Client: The target is the H repeat-associated protein N-terminal domain-containing protein from Planctomycetia.
Target sequence: MNSPAAIVCKSFVNVTDPRAERGHNHDLLEVIFITLTATICGANSWTDVERFANGKIKWFRRYIKLENGVPSHDTLGRIFSRLDTGEFLAAMHHWVDQFARSLRGKGIAIDGKVLRGSFDRAAAQSPLHTMAAFATETRLVIRQLSGIPDEKLTEDVLSLSQAARELHGRPHPSTIWRWAKRGVNGVKLETIRIGSGRIYTSKQSVARFLEATQESAKS
Starting minibinder sequence: SDEELEKLYKKALKELEKMGAKLLKKLEKKVKKGKKKLTKKDKKAIKKFEKKHDEVYDKFGKDDNIKVFYLYLRIQYVANRYFGYN

A model of the two together, with the target as the first chain:
């Protein structure tokens, strides 16, 4: 069967299902398909993934059964936190190569080396960090292929010190650096590199980060 | 016949791909110009594409074109990220 779901999920067939019981309510490949699809479409949290999938459940059911409906955001998060990071990273690299080829090779060379570097740094922390890095890299690829200006040109760019001053509690700038480098609850602060290695963020990125970490903390 | 039905399906997919590519290009152009809202006409165009995509599946019982699938996802991303469509 040559369905889009079969093509996408082929990259993930070697990812081990971490759940002990076989009678679990949601197939692992279906969970991965929902998450990848929603993330490509703009989801930034497990709550966003659940919301997106529920809103488009008829569309998803063209490709996957979803016998028990859409998994809750808690279920999604739990499954992904237990995935083998190495297996998932290898599957993500394979899928990104397929995805890049399907977008045609116009413009920037979509080299797996650059994408692998980003995924490798995220994978040191968790599968959720890997998904966040994937979402960022995929959106950058889509923007570059489409000629859309860098988001930093349309957002209020901040140094890490400036970002710290924008926040109500005025955390130390090293905290902002830690959010960018390590993240919180599997979510990293989005950053951009300007010049010879300085890292910046934006008011909008900080707002998205705080929203995403608040939703993760409430479960 | 099965052969005739397959020709119609491939023609429908090609038409859908053209429609989606044109729509995506228009949305991308609006983003480049700094537009922050979709007009009623733009929203109608997105819904028309979504409906046509549904109709192809409903009529032929399949939707097995990966290029159209990713085109749909790209359109959804641009609409959601830059214009708050969903």
């Amino acid at each position: 069967m040559n369905s889009p779901a079969a093509i996408v999920c082929k990259s993930f067939v070697n990812v081990t299902d971490p759940r002990a019981e076989r009678g679990h309510n949601h197939d692992l490949l279906e969970v991965i398909f929902i998450t990848l699809t929603a993330t490509i479409c703009g989801a930034n949290s497990w709550t966003d993934v659940e919301r997106f999938a529920n809103g488009k459940i008829k569309w998803f059911r063209r490709y996957i059964k979803l016998e028990n409906g859409v998994p809750s955001h808690d279920t999604l998060g739990r499954i992904f936190s237990r995935l083998d990071t190495g297996e998932f990273l290898a599957a993500m690299h394979h899928w990104v190569d397929q995805f890049a080829r399907s977008l045609r090779g116009k413009g920037i060379a979509i080299d797996g080396k650059v994408l692998r570097g980003s995924f490798d740094r995220a994978a040191a922390q968790s599968p959720l960090h890997t998904m966040a890095a994937f979402a960022t890299e995929t959106r950058l690829v889509i923007r570059q292929l489409s000629g859309i200006p860098d988001e930093k040109l349309t957002e209020d760019v901040l140094s890490l010190s400036q970002a710290a001053r924008e926040l109500h509690g005025r955390p130390h700038p090293s905290t902002i650096w830690r959010w960018a480098k390590r993240g919180v609850n599997g979510v990293k602060l989005e950053t951009i590199r300007i010049g010879s290695g300085r890292i910046y963020t934006s008011k909008q990125s900080v707002a998205r980060f705080l929203e995403a970490t608040q939703e993760s903390a409430k479960s | 016949s099965d052969e005739e039905l397959e020709k119609l399906y491939k023609k429908a997919l090609k038409e859908l791909e053209k429609m989606g590519a044109k729509l995506l290009k228009k949305l991308e152009k609006k983003v480049k110009k700094g537009k922050k809202k979709l007009t009623k006409k733009d929203k109608k165009a997105i819904k028309k594409f979504e409906k046509k995509h549904d109709e192809v599946y409903d009529k032929f019982g399949k939707d097995d074109n990966i290029k159209v699938f990713y085109l749909y996802l790209r359109i959804q991303y641009v609409a959601n990220r830059y214009f708050g469509y969903n």
All structures here, and every stated effect on binding, come from a prediction model, not a laboratory measurement. Tell me plainly whether D54Y, in the binder's helix 2, helps or harms binding.

Consultant: It harms binding, by a large margin in the prediction. In the starting design, D54 forms a salt bridge with the target's R62. The model cannot place the variant reliably, so no contacts can be read for Y54. The likely reason is charge: aspartate is negative and suits a positive arginine, while tyrosine is neutral. The starting design remains the working design.

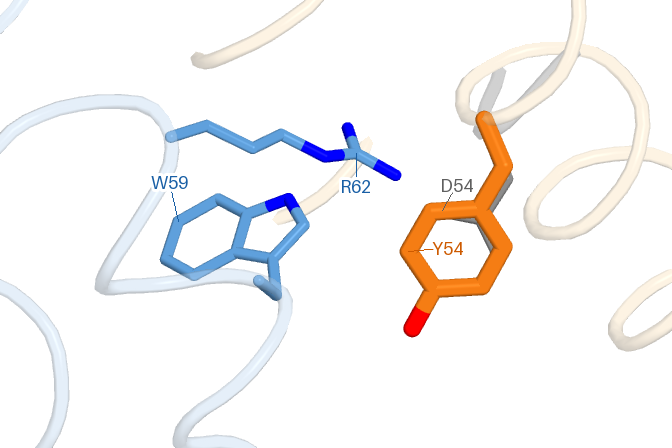
D54Y in close-up, with the variant laid onto the earlier design's pose: old side chain gray, new one orange, and target residues W59 and R62 blue. Only one of the repeated predictions is pictured each time, with dashes for its possible hydrogen bonds; the description keeps to bonds found in a majority of the models.

Client: Summarise the binding consequence of the I66V variant, in helix 3.

Consultant: Predicted binding is essentially unaltered. I66 rests against the target's P4, whereas V66 touches I7 and S102 instead. Both side chains are aliphatic and differ little in size, which probably explains why the exchange is tolerated. It brings no gain, so I66 stays in the working design.

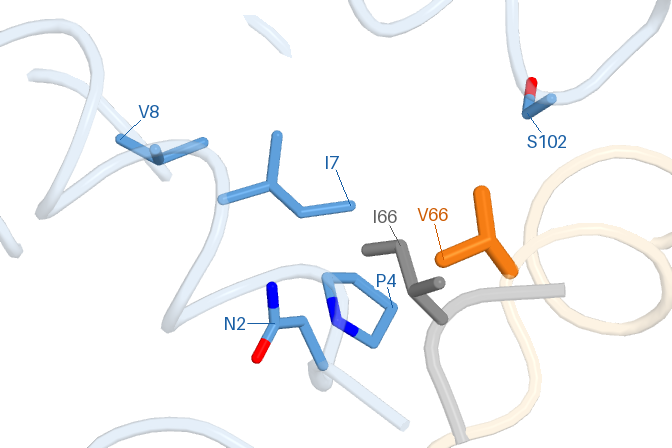
I66V in close-up, with target residues N2, P4, I7, V8 and S102.

Client: Assess whether N80V, further along helix 3, damages binding to the target.

Consultant: It does; binding is predicted to suffer, though not drastically. N80 only grazes the target's C41 and F52, and V80 has no lasting contact at all. Elsewhere the variant actually gains: I66 reaches F99, while K67 hydrogen-bonds to the backbone of K106 and touches I108. The contacts therefore don't account for the loss. The working design keeps N80.

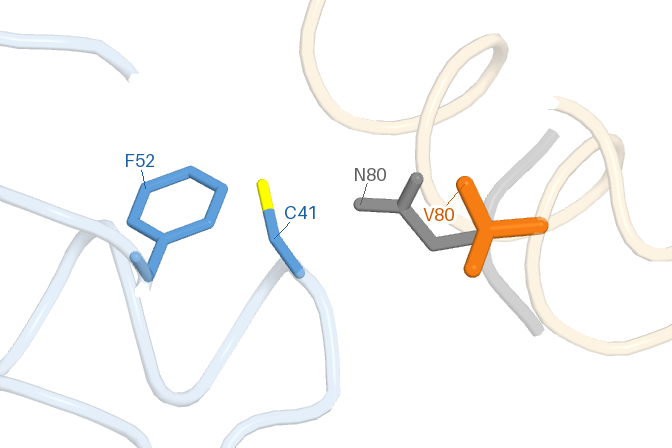
N80V in close-up, with target residues C41 and F52.

Client: Does L73F+Q76S+Y77V, all in helix 3, hurt the binder's binding?

Consultant: Yes, the model expects much weaker binding. In the working design, L73 sits among the target's T37, I40, C41 and W59, Q76 lies against C41, and Y77 covers C41, R139 and I142. With all three replaced, the model finds no dependable placement, so the new contacts are unknown. The substitutions arrive together, and this variant alone cannot say which one is responsible. None is carried forward.

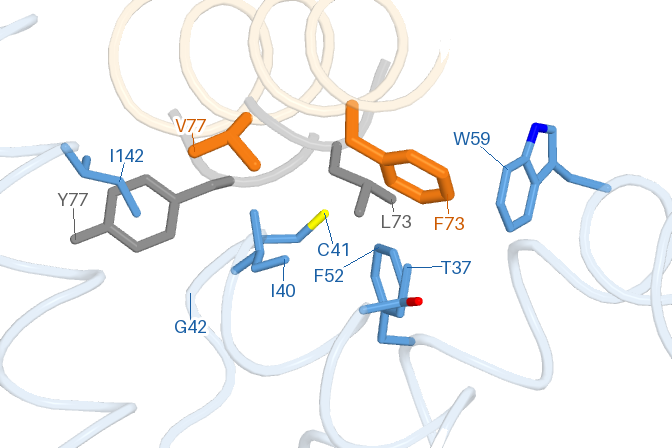
L73F and Y77V in close-up, with target residues T37, I40, C41, G42, F52, W59 and I142.

Client: Then take L73F by itself on the working design. Tell me plainly whether it helps or harms.

Consultant: It harms, and again the predicted loss is large. This single substitution is enough to leave the model without a trustworthy pose. L73 meets T37, I40, C41 and W59 on the target, a mostly nonpolar setting that suits leucine. Phenylalanine is nonpolar too, so greasiness is not the issue; its larger, aromatic ring may simply fit badly there. Q76S and Y77V remain unjudged, since neither is tested alone here. L73 stays.

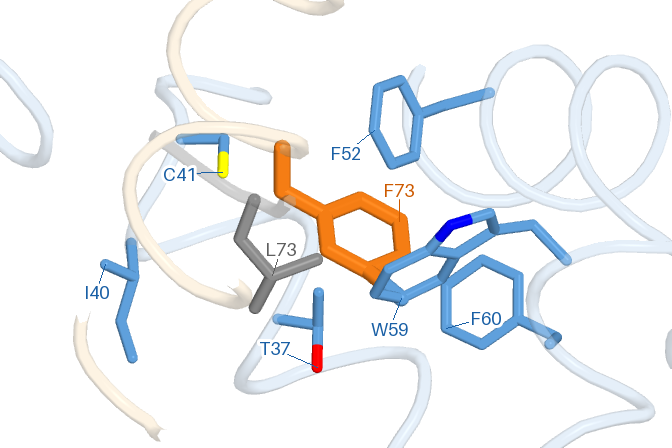
L73F in close-up, with target residues T37, I40, C41, F52, W59 and F60.

Client: Summarise the binding consequence of E28L+H53D+D63I, which changes helix 1, helix 2 and the loop before helix 3.

Consultant: Enhanced binding, according to the prediction. E28 hydrogen-bonds to the target's S146 and also touches I148; L28 keeps only a contact with S146. H53 hydrogen-bonds to R62, and D53 replaces that with a salt bridge. D63 pairs with R62 and hydrogen-bonds to Y63, while I63 hardly meets either. The pose shifts, and Y72 gains a hydrogen bond to K56. A negative charge at 53 facing R62 is plausibly useful, but the three changes come together and none can take the credit. All three enter the working design.

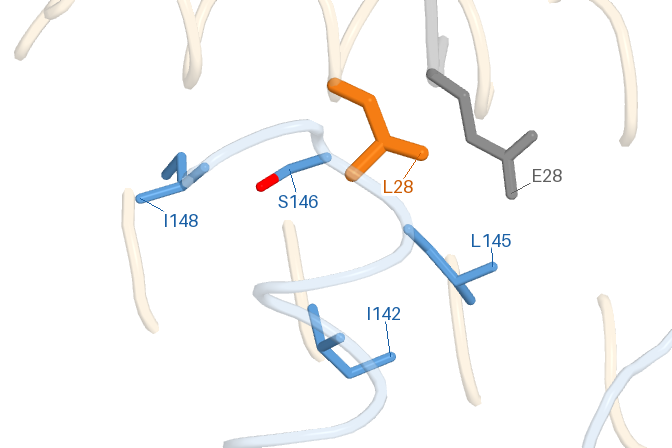
E28L in close-up, with target residues I142, L145, S146 and I148.

Client: Assess whether Y9L+N65S+K67T damages binding. Those sit in helix 1, the loop and helix 3.

Consultant: It does; predicted binding suffers severely. Y9 and N65 have no steady contact with the target in the working design. K67 does: it hydrogen-bonds to the backbone of K106 and lies against that residue. Threonine is shorter and uncharged, so it may not replace lysine's reach, but the model gives no reliable pose to check this and the three effects cannot be separated. The working design is unchanged.

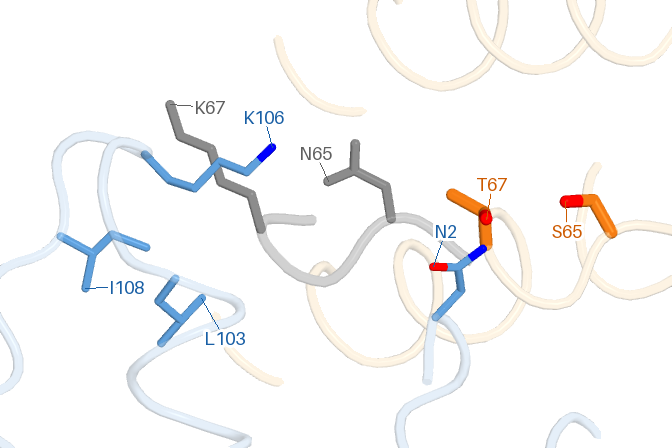
N65S and K67T in close-up, with the variant laid onto the earlier design's pose and target residues N2, L103, K106 and I108.

Client: Does L28D, which puts an acid at the helix 1 position that has just become leucine, hurt binding?

Consultant: No, binding is predicted to be essentially unchanged. L28 touches the target's S146, and D28 loses that contact without replacing it. Serine is small and polar, so a leucine resting on it probably contributes little. This also means that leucine at 28 is not clearly needed in this design. L28 is retained because the variant offers no improvement.

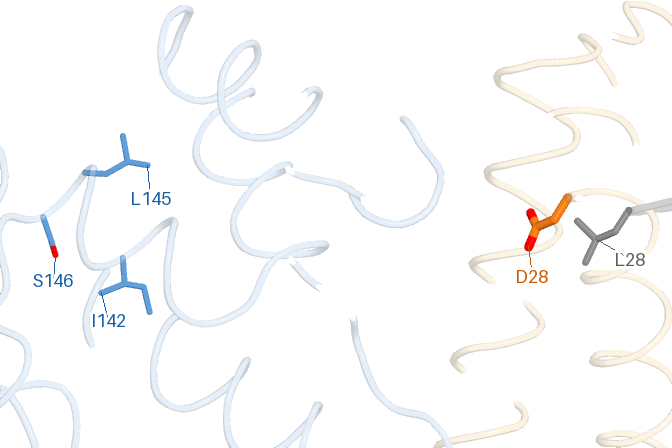
L28D in close-up, with target residues I142, L145 and S146.

Client: Tell me plainly whether L13N, in helix 1, helps or harms.

Consultant: It helps, in the model's estimate. Neither L13 nor N13 has a steady contact with the target, so any benefit must be indirect. What changes is the loop: I63 now lies against S3, R62 and Y63. Asparagine is more polar than leucine and may suit an exposed position better, but the contacts do not show how residue 13 would influence residue 63. N13 joins the working design.

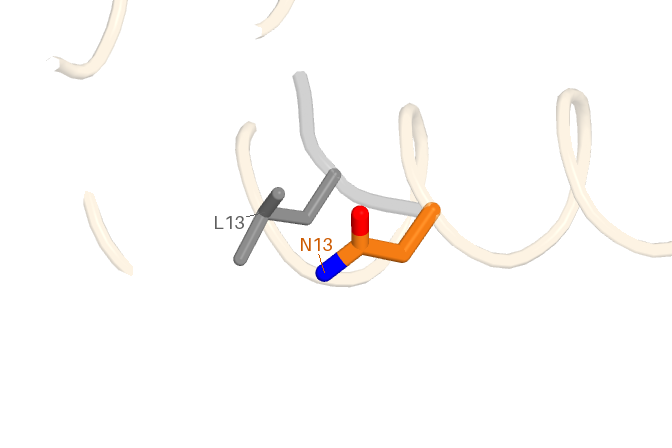
L13N in close-up, with no target residue close enough to be drawn.

Client: Summarise the binding consequence of K67D, a charge reversal in helix 3.

Consultant: Predicted binding is about the same. K67 hydrogen-bonds to the backbone of K106 and touches K106 and I108. D67 forms a salt bridge with K106 instead, a sensible pairing of opposite charges that may make up for the lost hydrogen bond. The pose moves as well: I66 gains I7 but leaves S102 and L103, F69 loses F99, and N80 hydrogen-bonds to the backbone of C41. With no net gain, K67 stays.

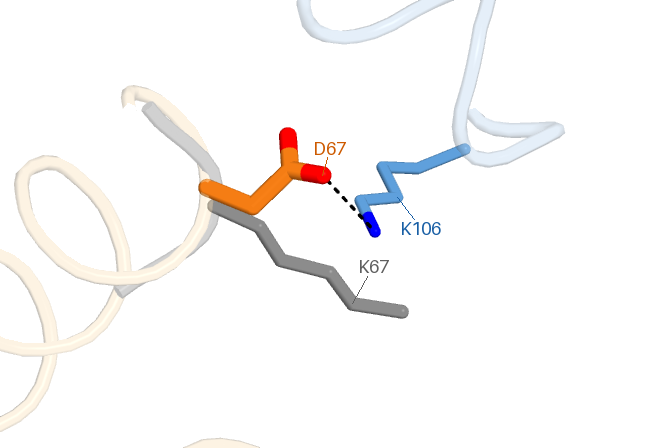
K67D in close-up, with the old binder laid onto the new pose and target residue K106.

Client: Assess whether K22R+Y57W+Y72L, spread over helices 1, 2 and 3, damages binding.

Consultant: It does; the expected loss is large. K22 has no steady contact with the target, whereas Y57 lies against R62 and Y72 against W59. Both Y57W and Y72L remove a tyrosine hydroxyl, and Y72L also removes an aromatic ring beside a tryptophan, so either could matter. No dependable pose emerges, however, and nothing here isolates one substitution from the others. The working design keeps all three original residues.

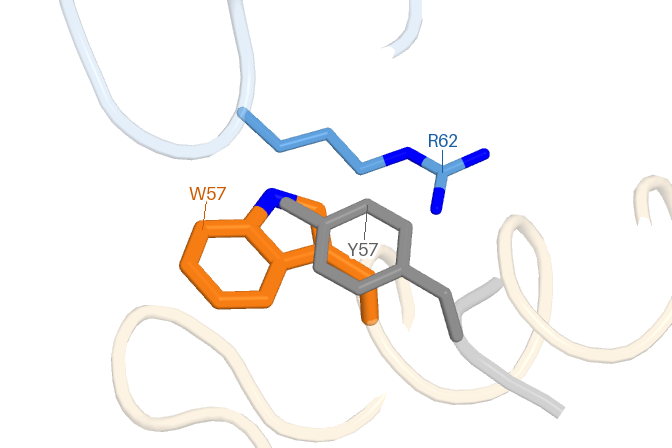
Y57W in close-up, with target residue R62.

Client: Does D53Y, in helix 2, hurt the binder's binding?

Consultant: Yes, it is predicted to hurt binding badly. D53 forms a salt bridge with R62. Y53 finds other partners, lying against W59 and hydrogen-bonding to Y63, but the pose shifts, I63 loses S3 and R62, and I66 loses L103. The new contacts evidently don't compensate in the model, probably because a neutral tyrosine cannot pair with R62's charge as aspartate does. D53 stays.

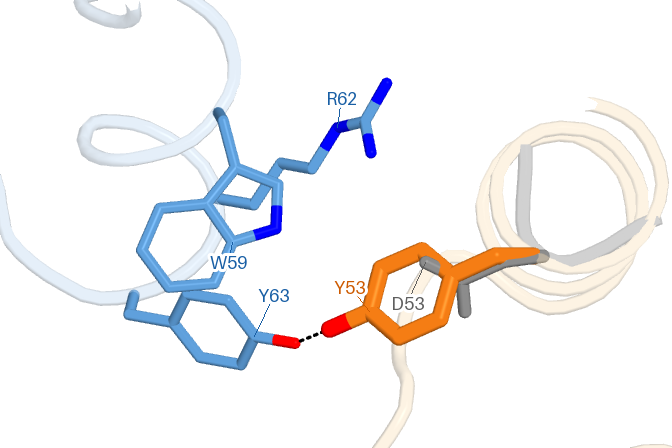
D53Y in close-up, with the old binder laid onto the new pose and target residues W59, R62 and Y63.

Client: Tell me plainly whether D64S, in the loop, helps or harms.

Consultant: It harms, with a clear but not extreme predicted loss. D64 makes only marginal contact with the target's N2 and S3, and S64 makes none that lasts. Elsewhere, F69 loses its contact with F99. Serine lacks aspartate's charge, but no charged partner is seen for D64, so the cause stays open. The working design keeps D64.

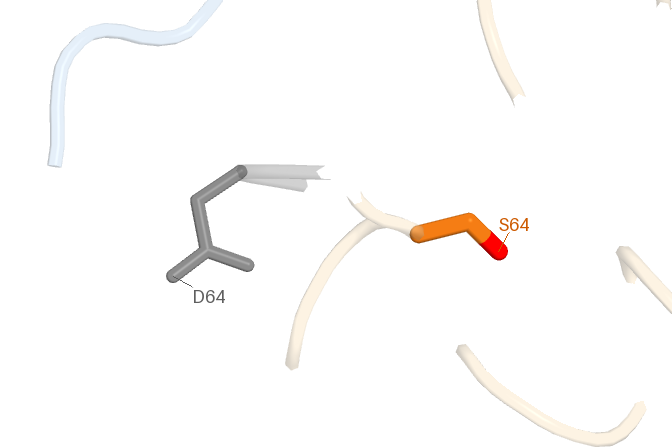
D64S in close-up, with the old binder laid onto the new pose and no target residue close enough to be drawn.

Client: Summarise the binding consequence of E17D, in helix 1.

Consultant: Unaltered binding, as far as the model can tell. Neither E17 nor D17 has a steady contact with the target. Both are acids with the same charge, differing only in length, so a neutral result is unsurprising. E17 remains.

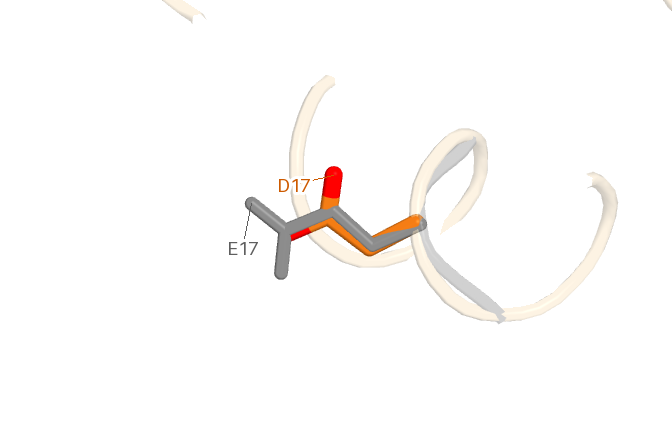
E17D in close-up, with the old binder laid onto the new pose and no target residue close enough to be drawn.

Client: Assess whether R74K, in helix 3, damages binding.

Consultant: It doesn't; predicted binding is stable. R74 hydrogen-bonds to the backbone of I40 and rests against I142. K74 keeps I142 and hydrogen-bonds to the backbone of T138 instead. Both side chains are long and positively charged, which likely explains the even exchange. R74 is kept.

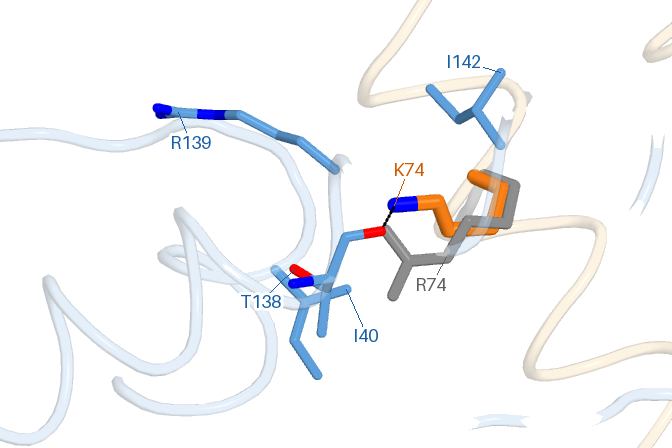
R74K in close-up, with target residues I40, T138, R139 and I142.

Client: Does R74G, which removes that side chain altogether, hurt binding?

Consultant: No, it is predicted to help. The hydrogen bond to I40's backbone disappears, and G74 hardly meets I142. The pose shifts: L24 and K25 in helix 1 now reach S146, and K25 also reaches I148, while L28 leaves S146 and I66 leaves S102 and L103. Losing a bulky, charged side chain may let the helices settle differently, but gains and losses are mixed and don't settle the matter. Glycine also tends to loosen helices, a risk to remember. G74 enters the working design.

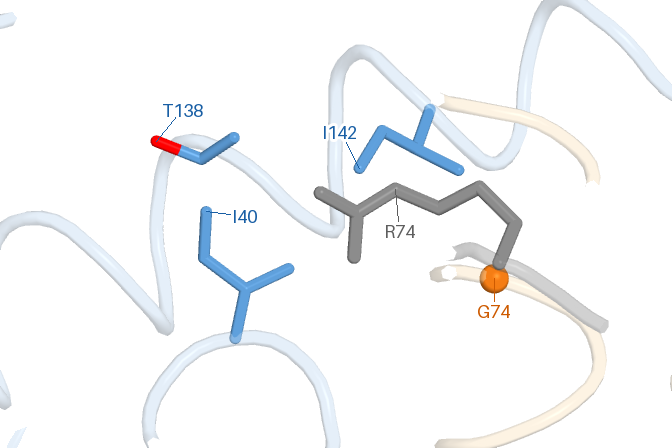
R74G in close-up, with target residues I40, T138 and I142.

Client: Tell me plainly whether L24I, in helix 1, helps or harms.

Consultant: It harms, by a plain margin in the prediction. I24 still touches S146, as L24 does. Around it, L28 loses R143 while Y70 gains T138. The two side chains are equally nonpolar and differ only in shape, so a subtle difference in fit is possible, but the contacts don't explain the result. L24 stays.

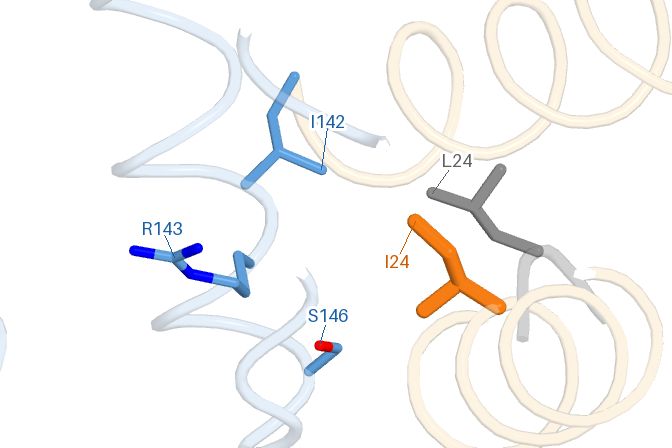
L24I in close-up, with target residues I142, R143 and S146.

Client: Summarise the binding consequence of D54P+K67L+Q76H, in helices 2, 3 and 3.

Consultant: Strongly reduced binding is predicted. D54 has a salt bridge with R62, and P54 scarcely meets that residue; D53 loses its own salt bridge with R62 as well. L67 keeps L145 and adds K106. H76 keeps C41 but gives up a hydrogen bond to K56. Elsewhere, L28 loses R143, I63 loses S3, and R81 ends up near the like-charged R139. Losing both acidic partners of R62 is a plausible cause, but the substitutions are not separated. None is carried forward.

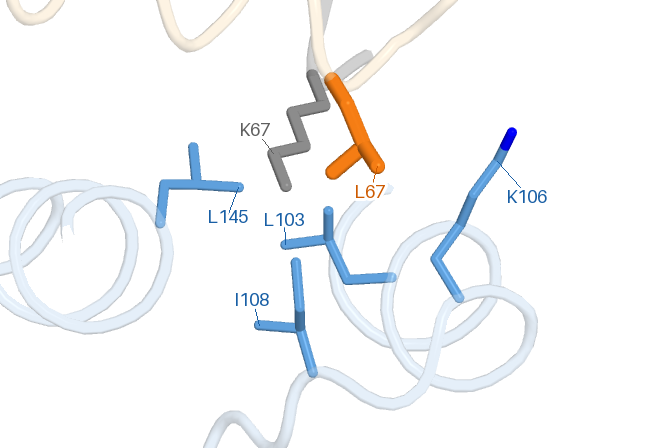
K67L in close-up, with target residues L103, K106, I108 and L145.

Client: Which design stands as the overall best?

Consultant: The R74G variant, which carries E28L, H53D, D63I, L13N and R74G relative to the start. It is predicted to bind far better than the starting design, and the model places its interface with confidence.
Final sequence: SDEELEKLYKKANKELEKMGAKLLKKLLKKVKKGKKKLTKKDKKAIKKFEKKDDEVYDKFGKIDNIKVFYLYLGIQYVANRYFGYN

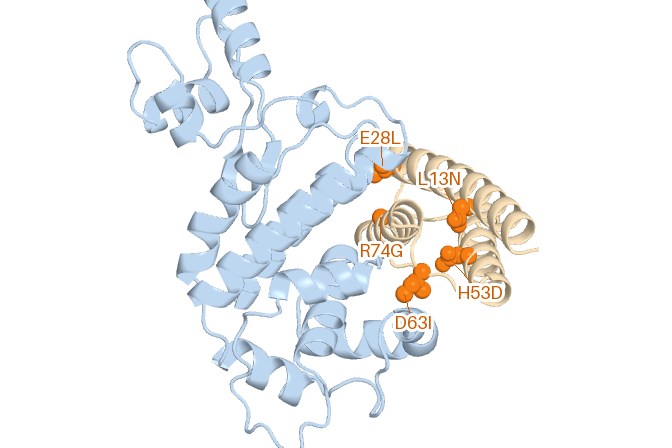
The whole final complex, with the target pale blue, the binder pale orange, and the side chains that differ from the start as orange spheres.

Client: So what does this target want from a binder?

Consultant: The predictions favor acids in helix 2 facing the target's R62. Replacing either D53 or D54 with tyrosine alone is costly, so neutral side chains are best avoided there. E50, paired with K56, follows the same logic but is untested.

Helix 3 carries the nonpolar core. Position 73 wants leucine against T37, I40, C41 and W59; phenylalanine fails even alone. Position 66 accepts isoleucine or valine. F69, set among P4, F33, W59 and Y63, looks central but is never varied. Y57, Y72, Q76 and Y77 also make contacts worth keeping, though they change only in combinations, so their individual worth is unproven.

Position 67 tolerates lysine or aspartate near K106; threonine and leucine appear only in losing combinations. Glycine is favored over arginine at 74, with lysine equal to arginine when compared, for reasons the contacts leave unclear. Leucine at 24, asparagine at 80 and aspartate at 64 are each preferred to the single alternative tried. Position 28 seems permissive, position 13 favors asparagine without touching the target, and I63 gains useful-looking contacts but is never isolated.

In short, the predictions favor keeping the acids opposite R62 and the leucine at 73, and treating changes away from the interface as worth testing too.